Target, a cyclic nucleotide-binding domain-containing protein from Butyrivibrio: MIMEVKAGSVILNEGEVNMDMYKIVRGSVELYTGYGTDKEAILGILSTGDFFGELGLLAQKPAIYTVIAYNDIVLLRIREDDIENYMKNNPRDAINIMKKMASSMYSLKYSMDMFVDDVVTGKAEVTKKNYQGYFSNQFAKYNVRGEPAGTKYDIKLK

Starting design, an 87-residue minibinder: DEARVAELAHLAFFYIREFEIYFQAGGPTDRERELLDQADDAFERFKDAYEDGDLDAMEEAMDEIEEIHEEFKAAHKAAREERARRS

This is the structural model for those sequences.
């Protein structure tokens, strides 16, 4: 089902039980944790061709982030009952979702290993900011303007 | 103190990624661009302090980065609310 959503609208709330997934047909969304609280943090940006809500659907768990329309957007809503048929008819999308999940799992492993190593060696303490810093980039997405993401701040840890 | 220096370096990495995510959203307002420029200057000061091993300067730059980050979040939210009002 095609949905038009106005900029600033909340599409999914963290902790909400939602068993549909969405494909972004046009526009961008922002992903947040702790949205509306003093612990709010942006987790990433998704744009045309990206999916959200798939993790909660596939895991059968509540949403793990809040999704906010960055601009006026167009979504394809894929209901739980249609997911198998959608993937059958769109195998490239199915593969891309699996690739994104695999990449996210590797990023989580890397971030976890770095955090644990730093804590064990006394180079970091367990604090909320340290924890968030190690895991926040697993939700990062490709630049909406079509350029590969890069850092202009070249700080190298020795 | 090696532990504190490492902690500040990881915090810098966290804030760098936060600002990069917001920058990738595209179309920042003039206020957001101004704050990104201020953040860039503060990160340069942090980088210089890190290379010099100057922990006090690292702490001061990090305090600035955190303040700019809070102002940027507020400016970004205000811009989003403005877009929603016009939508």
């Amino acid at each position: 089902m095609i949905m038009e959503v106005k900029a600033g609208s909340v599409i999914l709330n963290e902790g909400e039980v939602n068993m549909d997934m969405y494909k972004i047909v046009r526009g961008s969304v922002e992903l947040y944790t702790g949205y509306g609280t003093d612990k709010e943090a942006i987790l990433g940006i998704l744009s045309t061709g990206d999916f959200f809500g798939e993790l909660g659907l596939l895991a059968q768990k509540p949403a793990i982030y809040t999704v906010i329309a960055y601009n006026d957007i167009v979504l394809l809503r894929i209901r739980e009952d249609d997911i198998e048929n959608y993937m059958k008819n769109n195998p490239r999308d199915a593969i891309n979702i699996m690739k994104k999940m695999a990449s996210s799992m590797y990023s989580l492993k890397y971030s976890m290993d770095m955090f644990v190593d730093d804590v064990v060696t006394g180079k970091a303490e367990v604090t909320k900011k340290n924890y968030q810093g190690y895991f926040s980039n697993q939700f990062a997405k490709y630049n909406v303007r079509g350029e590969p993401a890069g850092t202009k701040y070249d700080i190298k840890l020795k | 103190d090696e532990a504190r220096v490492a902690e500040l370096a990881h915090l810098a990495f966290f804030y760098i990624r936060e600002f990069e995510i917001y920058f990738q959203a595209g179309g920042p307002t003039d206020r957001e661009r101004e704050l990104l420029d201020q953040a860039d200057d503060a990160f340069e000061r942090f980088k210089d302090a890190y290379e010099d091993g100057d922990l006090d300067a690292m702490e001061e730059a990090m305090d600035e980065i955190e303040e700019i980050h809070e102002e940027f979040k507020a400016a970004h939210k205000a811009a989003r609310e403005e877009r929603a009002r016009r939508s």

The site spanned target strands around E30, I42 and I45, a loop bearing Y70, helical residues from D118 to Y134, and the tail around I155. Binder helix 1 ran across the helical region and strands, helix 2 met the tail, and helix 3 reached target E30 and Y70. All structures and binding effects were computed, not measured.

## Mutant 1: E7L

With E7L, the complex was predicted to be about as stable as before. The helix 1 glutamate had only grazed target K123, T127 and N130, suggesting little to lose. The mutant could not be placed reliably, and E7 stayed.

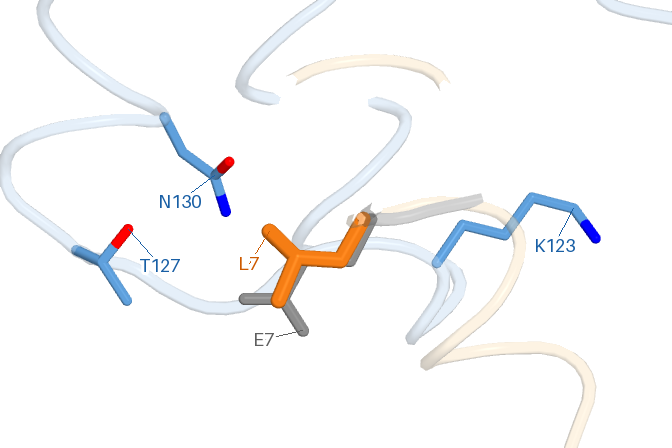
E7L laid onto the earlier pose, with the old side chain gray, the new one orange and target K123, T127 and N130 blue. Dashes in these pictures mark polar contacts in a single prediction; the description keeps to bonds found in a majority of the models.

## Mutant 2: H76N

After H76N, the binder was expected to bind more loosely. The helix 3 histidine had rested against target E30 and hydrogen-bonded to it. The shorter asparagine may have been unable to do both, though its pose was uncertain. H76 stayed.

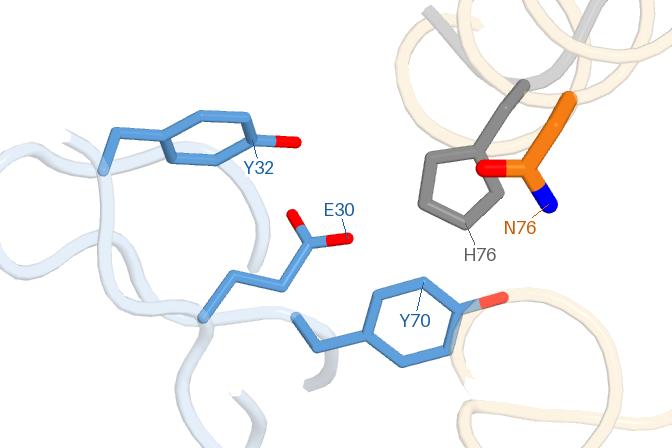
H76N with target E30, Y32 and Y70.

## Mutant 3: E18Q

Judged against the best design so far, the E18Q mutant's predicted hold was firmer. In helix 1, glutamate had hardly met target I42, whereas glutamine hydrogen-bonded to its backbone and lay against target A41. An amide can donate a hydrogen bond where a carboxylate cannot, which may explain the gain. The pose shifted, costing binder H10 and L11 some contacts. E18Q was carried forward.

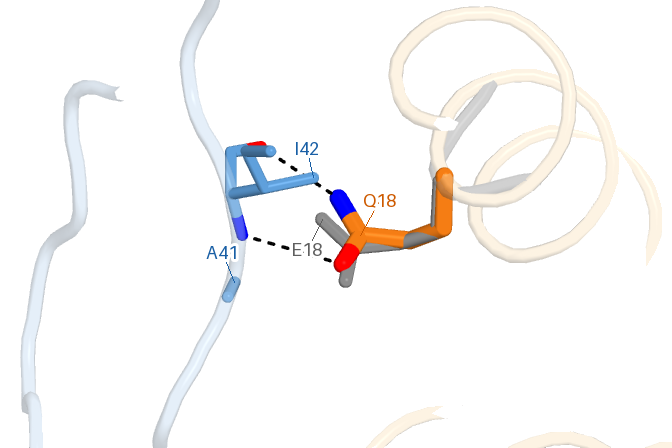
E18Q with target A41 and I42, the old binder laid onto the new pose.

## Mutant 4: F13R+A25L+F43I

Per the model, F13R+A25L+F43I probably enhanced recognition of the target. As the pose moved, helix 1 position 13 left target F139 and Y142 for glancing contacts around M114 and I155. The loop leucine kept alanine's contacts with target I45 and Y70 and also reached E30, while helix 2 position 43 remained on target Y153. Fuller loop packing may have helped, but no edit was isolated. All three were kept.

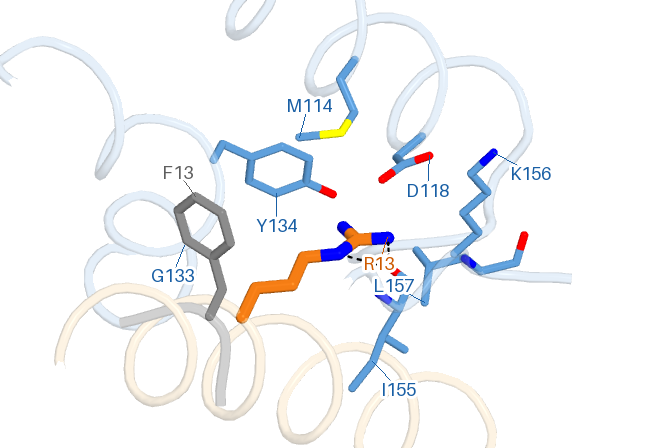
F13R with target M114, D118, G133, I155 and L157.

## Mutant 5: A84M

Once the binder acquired A84M, the modelled complex was more stable. Alanine, late in helix 3, had only brushed target A7. Methionine settled against target G8, plausibly because a long, flexible side chain could reach the backbone that glycine leaves exposed. Binder K77 also gained a salt bridge to target E40. A84M was adopted.

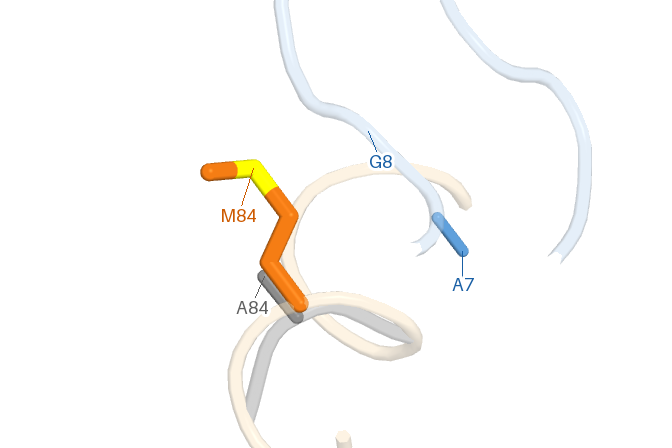
A84M with target A7 and G8, the old binder laid onto the new pose.

## Mutant 6: L25G

After L25G, predicted binding was far looser. The loop leucine had covered target E30, I45 and Y70, while glycine scarcely reached I45. Lost nonpolar packing, perhaps with a floppier loop, was the likely cause. L25 stayed.

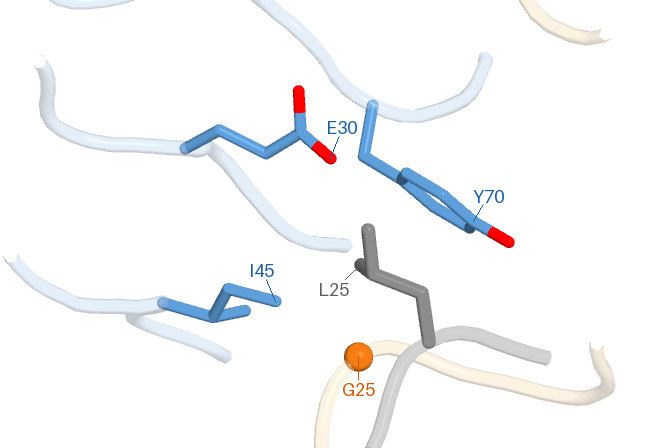
L25G with target E30, I45 and Y70.

## Mutant 7: E7Q+R13F+S87R

Against the best design so far, E7Q+R13F+S87R had a looser computed hold. Binder Q7 removed a like-charge pairing with target E125, and terminal R87 traded target K6 for a salt bridge with D72. However, binder position 13 left target M114 and L157 for Q138 as the pose shifted. That rearrangement may have outweighed the better charge matching, and the set was dropped.

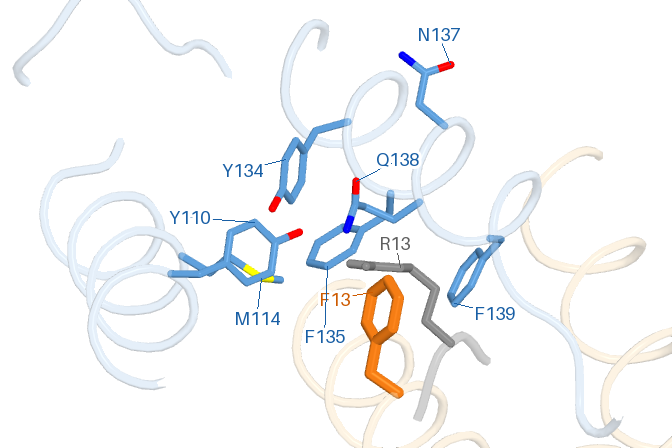
R13F with target M114, F135, Q138 and F139.

## Mutant 8: F14Y

In the model, F14Y probably impaired recognition. The helix 1 ring kept its contact with target A41 but lost Q132, and binder E20 lost its hydrogen bond to target T151. The added hydroxyl may have fitted poorly where the ring bridged strand and helix. F14 stayed.

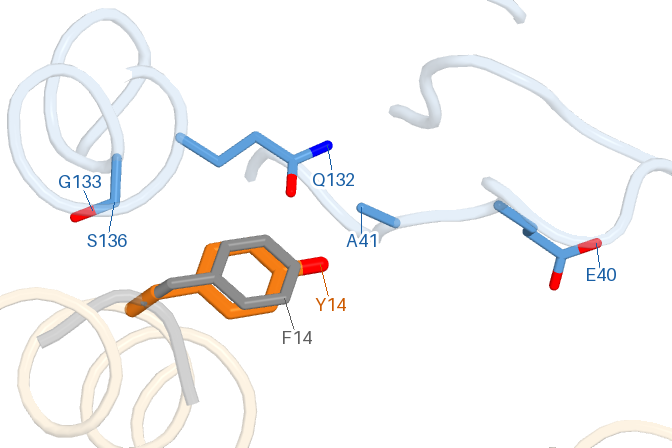
F14Y with target A41, Q132 and G133.

## Mutant 9: L11V+K73E+R83V

With L11V+K73E+R83V, the complex was predicted to be far less stable. In helix 1, valine lost leucine's packing against target K129 and N130. In helix 3, position 73 lost a faint contact with target E40, and position 83 exchanged packing and a backbone hydrogen bond at target Y70 for contact with A7. Both valines may have been too short, though the blame could not be divided. None was kept.

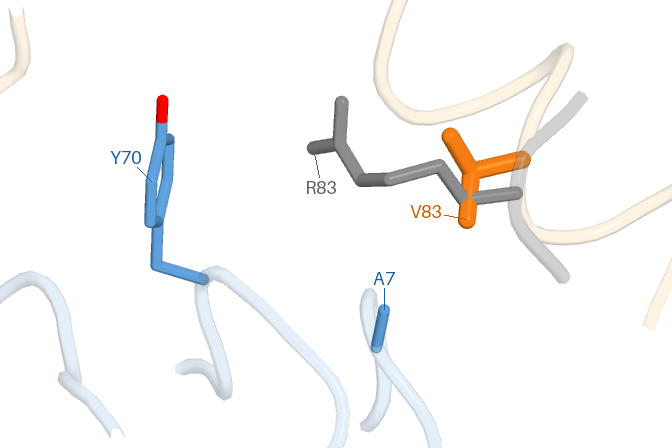
R83V with target A7 and Y70.

## Mutant 10: Q18Y+Q24W+L25M

After Q18Y+Q24W+L25M, the binder was expected to bind much more loosely. Binder Q18 had bonded to the target I42 backbone, Q24 had skimmed target I45, and L25 had lain across target E30, I45 and Y70. Two bulky rings may have crowded the strands, but no dependable pose emerged to show it. The set was discarded.

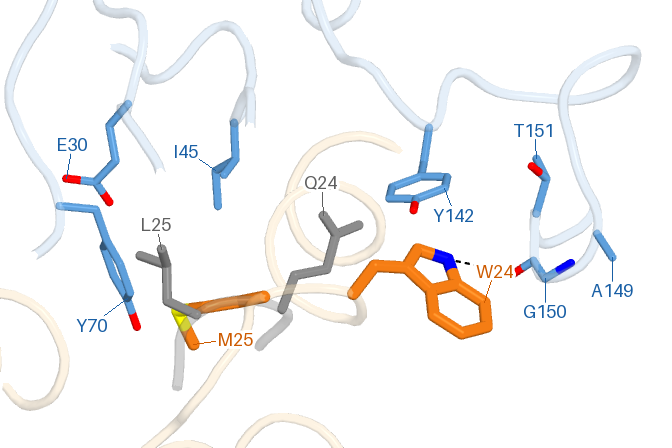
L25M+Q24W with target E30, I45, Y70 and Y142.

## Mutant 11: H10E+G26P+G27E

Compared with the best design so far, H10E+G26P+G27E had a firmer modelled hold. Binder loop residues P26 and E27 both leaned on target Y70, and the backbone hydrogen bond to it passed from position 26 to 27. Proline may also have stiffened the loop. Binder E10 touched target N130 and Y134 but replaced histidine's hydrogen bond to target D118 with a like-charge pairing, so its own value was unclear. All three were carried forward.

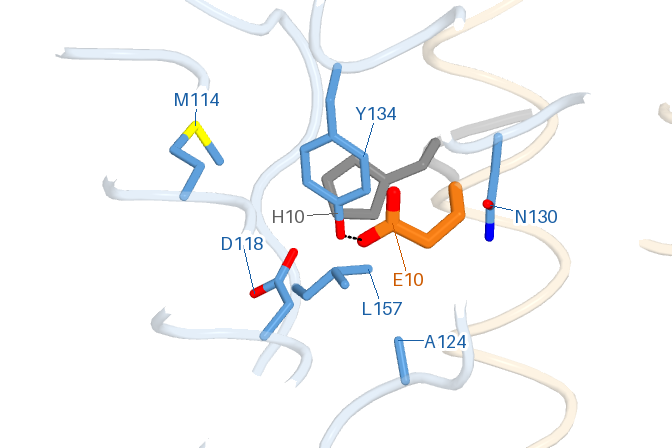
H10E with target D118, N130 and Y134.

## Mutant 12: A9W

Per the model, A9W probably left recognition intact. The helix 1 tryptophan lay on target I155 and L157, which alanine had barely reached, but binder R13 and F46 lost their contacts with target I155. Gains and losses may have cancelled, and A9 stayed.

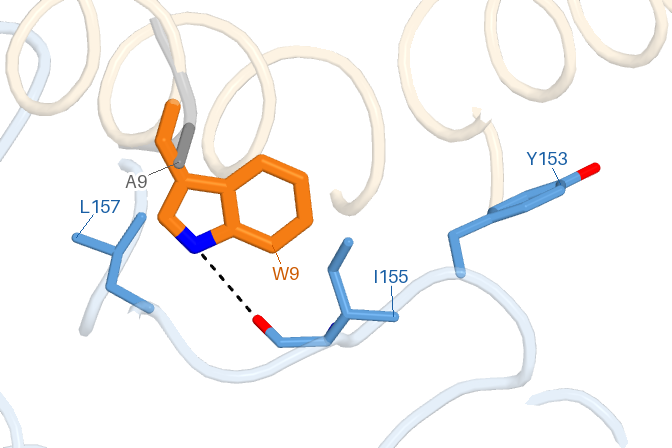
A9W with target Y153, I155 and L157.

## Mutant 13: P26E+E27M+M84A

With P26E+E27M+M84A, the computed complex was less stable. The binder loop kept its backbone hydrogen bond to target Y70 but lost its packing there, and binder position 84 no longer covered target G8. Reversing the helpful A84M probably contributed, leaving the loop's share uncertain. None was adopted.

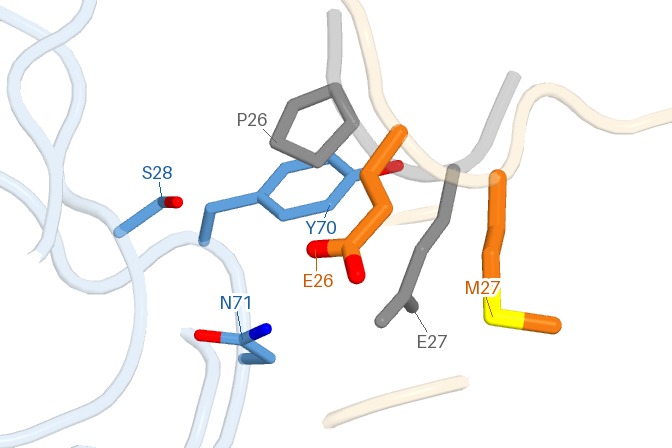
P26E+E27M with target S28, Y70 and N71.

## Mutant 14: R13V+E20M+L25M

After R13V+E20M+L25M, the binder was predicted to bind much as before. Its R13 had touched target M114, paired with D118 and bonded to the I155 backbone. In a shifted pose, the valine met target F135, Q138 and F139, and previously idle binder position 20 reached target Y142 through V144. Binder M25 kept target Y70 but lost I45. New nonpolar packing may have offset the losses. The set was not kept.

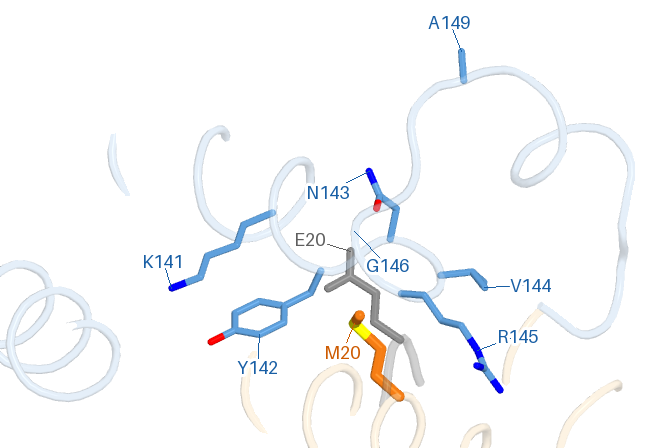
E20M with target Y142, N143 and V144.

## Mutant 15: R17A

Judged against the best design so far, the R17A mutant's predicted hold was neither firmer nor looser. The helix 1 arginine had rested on target N137, which alanine only grazed, so that contact apparently mattered little. R17 stayed.

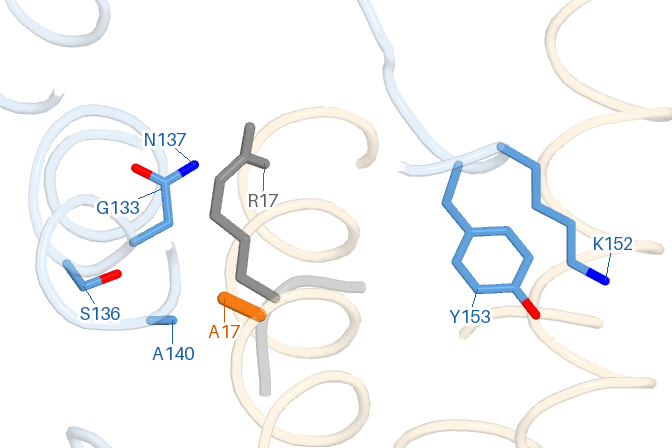
R17A with target S136, N137 and A140.

## Mutant 16: Q24L+H76F+S87W

According to the model, Q24L+H76F+S87W probably impaired recognition severely. Binder L24 found no steady partner, and W87 replaced serine's hydrogen bond to target D72 with packing on target K6 and D72. Binder F76 touched target E30 and Y70 but could not make histidine's hydrogen bonds to target E30 and Y32. Those polar losses were a plausible cause, and the set was dropped.

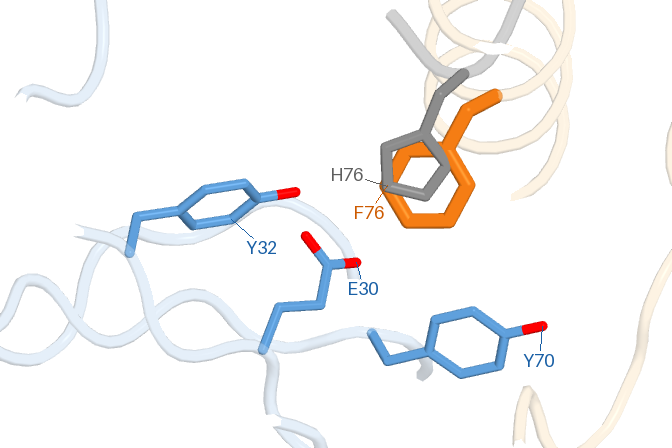
H76F with target E30, Y32 and Y70.

## Mutant 17: L11R+R13F+L25G

With L11R+R13F+L25G, the modelled complex was less stable. Binder position 11 lost target K129, perhaps through charge repulsion. The pose shifted, the phenylalanine met target A140 in place of arginine's partners M114, D118 and I155, and the glycine gave up packing on target I45 and Y70. L25G had already hurt alone and probably contributed. None was kept.

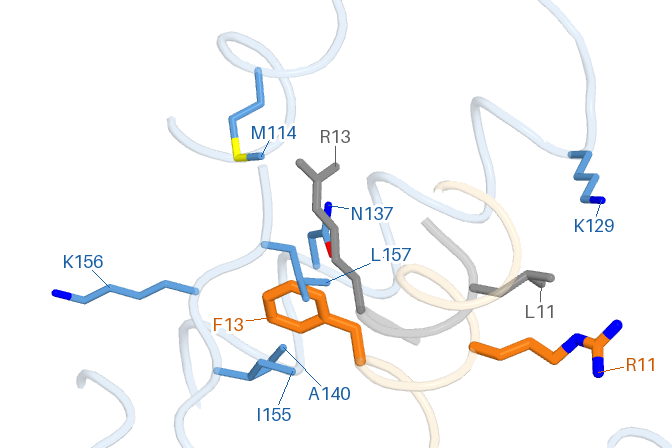
R13F+L11R with target M114, K129, A140 and I155.

## The best design and its interface

Mutant 11 was the best overall, carrying H10E+F13R+E18Q+A25L+G26P+G27E+F43I+A84M. It had a confidently modelled interface and was predicted to bind far better than the start.

Its sequence: DEARVAELAELARFYIRQFEIYFQLPEPTDRERELLDQADDAIERFKDAYEDGDLDAMEEAMDEIEEIHEEFKAAHKAAREERMRRS

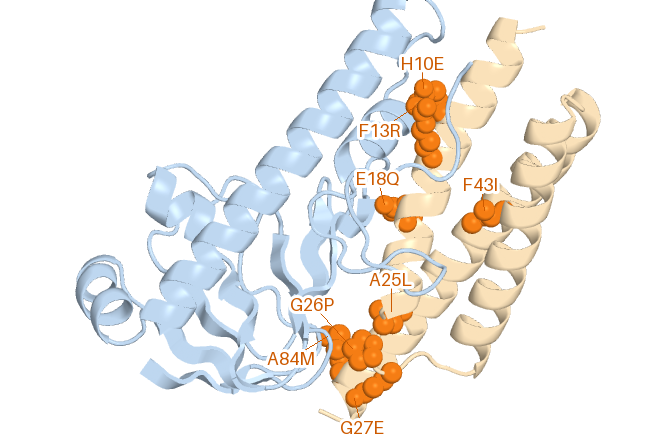
The whole final complex, with the target pale blue, the binder pale orange and side chains that differ from the start as orange spheres.

Around the target's strands and Y70, the predictions favored a binder with glutamine at 18 to bond the target I42 backbone, phenylalanine at 14, and leucine at 25 over target I45 and Y70. Binder P26 and E27 added packing there, though they were only tested in combinations. On helix 3, the predictions favored histidine at 76 for target E30 and Y32, and methionine at 84 over target G8. Binder I21 and R80 made extensive contacts but were never varied.

Combined edits gave weaker support to binder L11 against target K129, binder R83 at target Y70, and binder R13 opposite target D118. Every mutant that changed position 13 shifted the pose, although one with valine held level. The predictions argued against glycine at binder position 25, tyrosine at 14 and asparagine at 76, and less directly against trading hydrogen bonds for aromatic bulk at 18, 76 or 87. The single edits at 7, 9 and 17 made little predicted difference.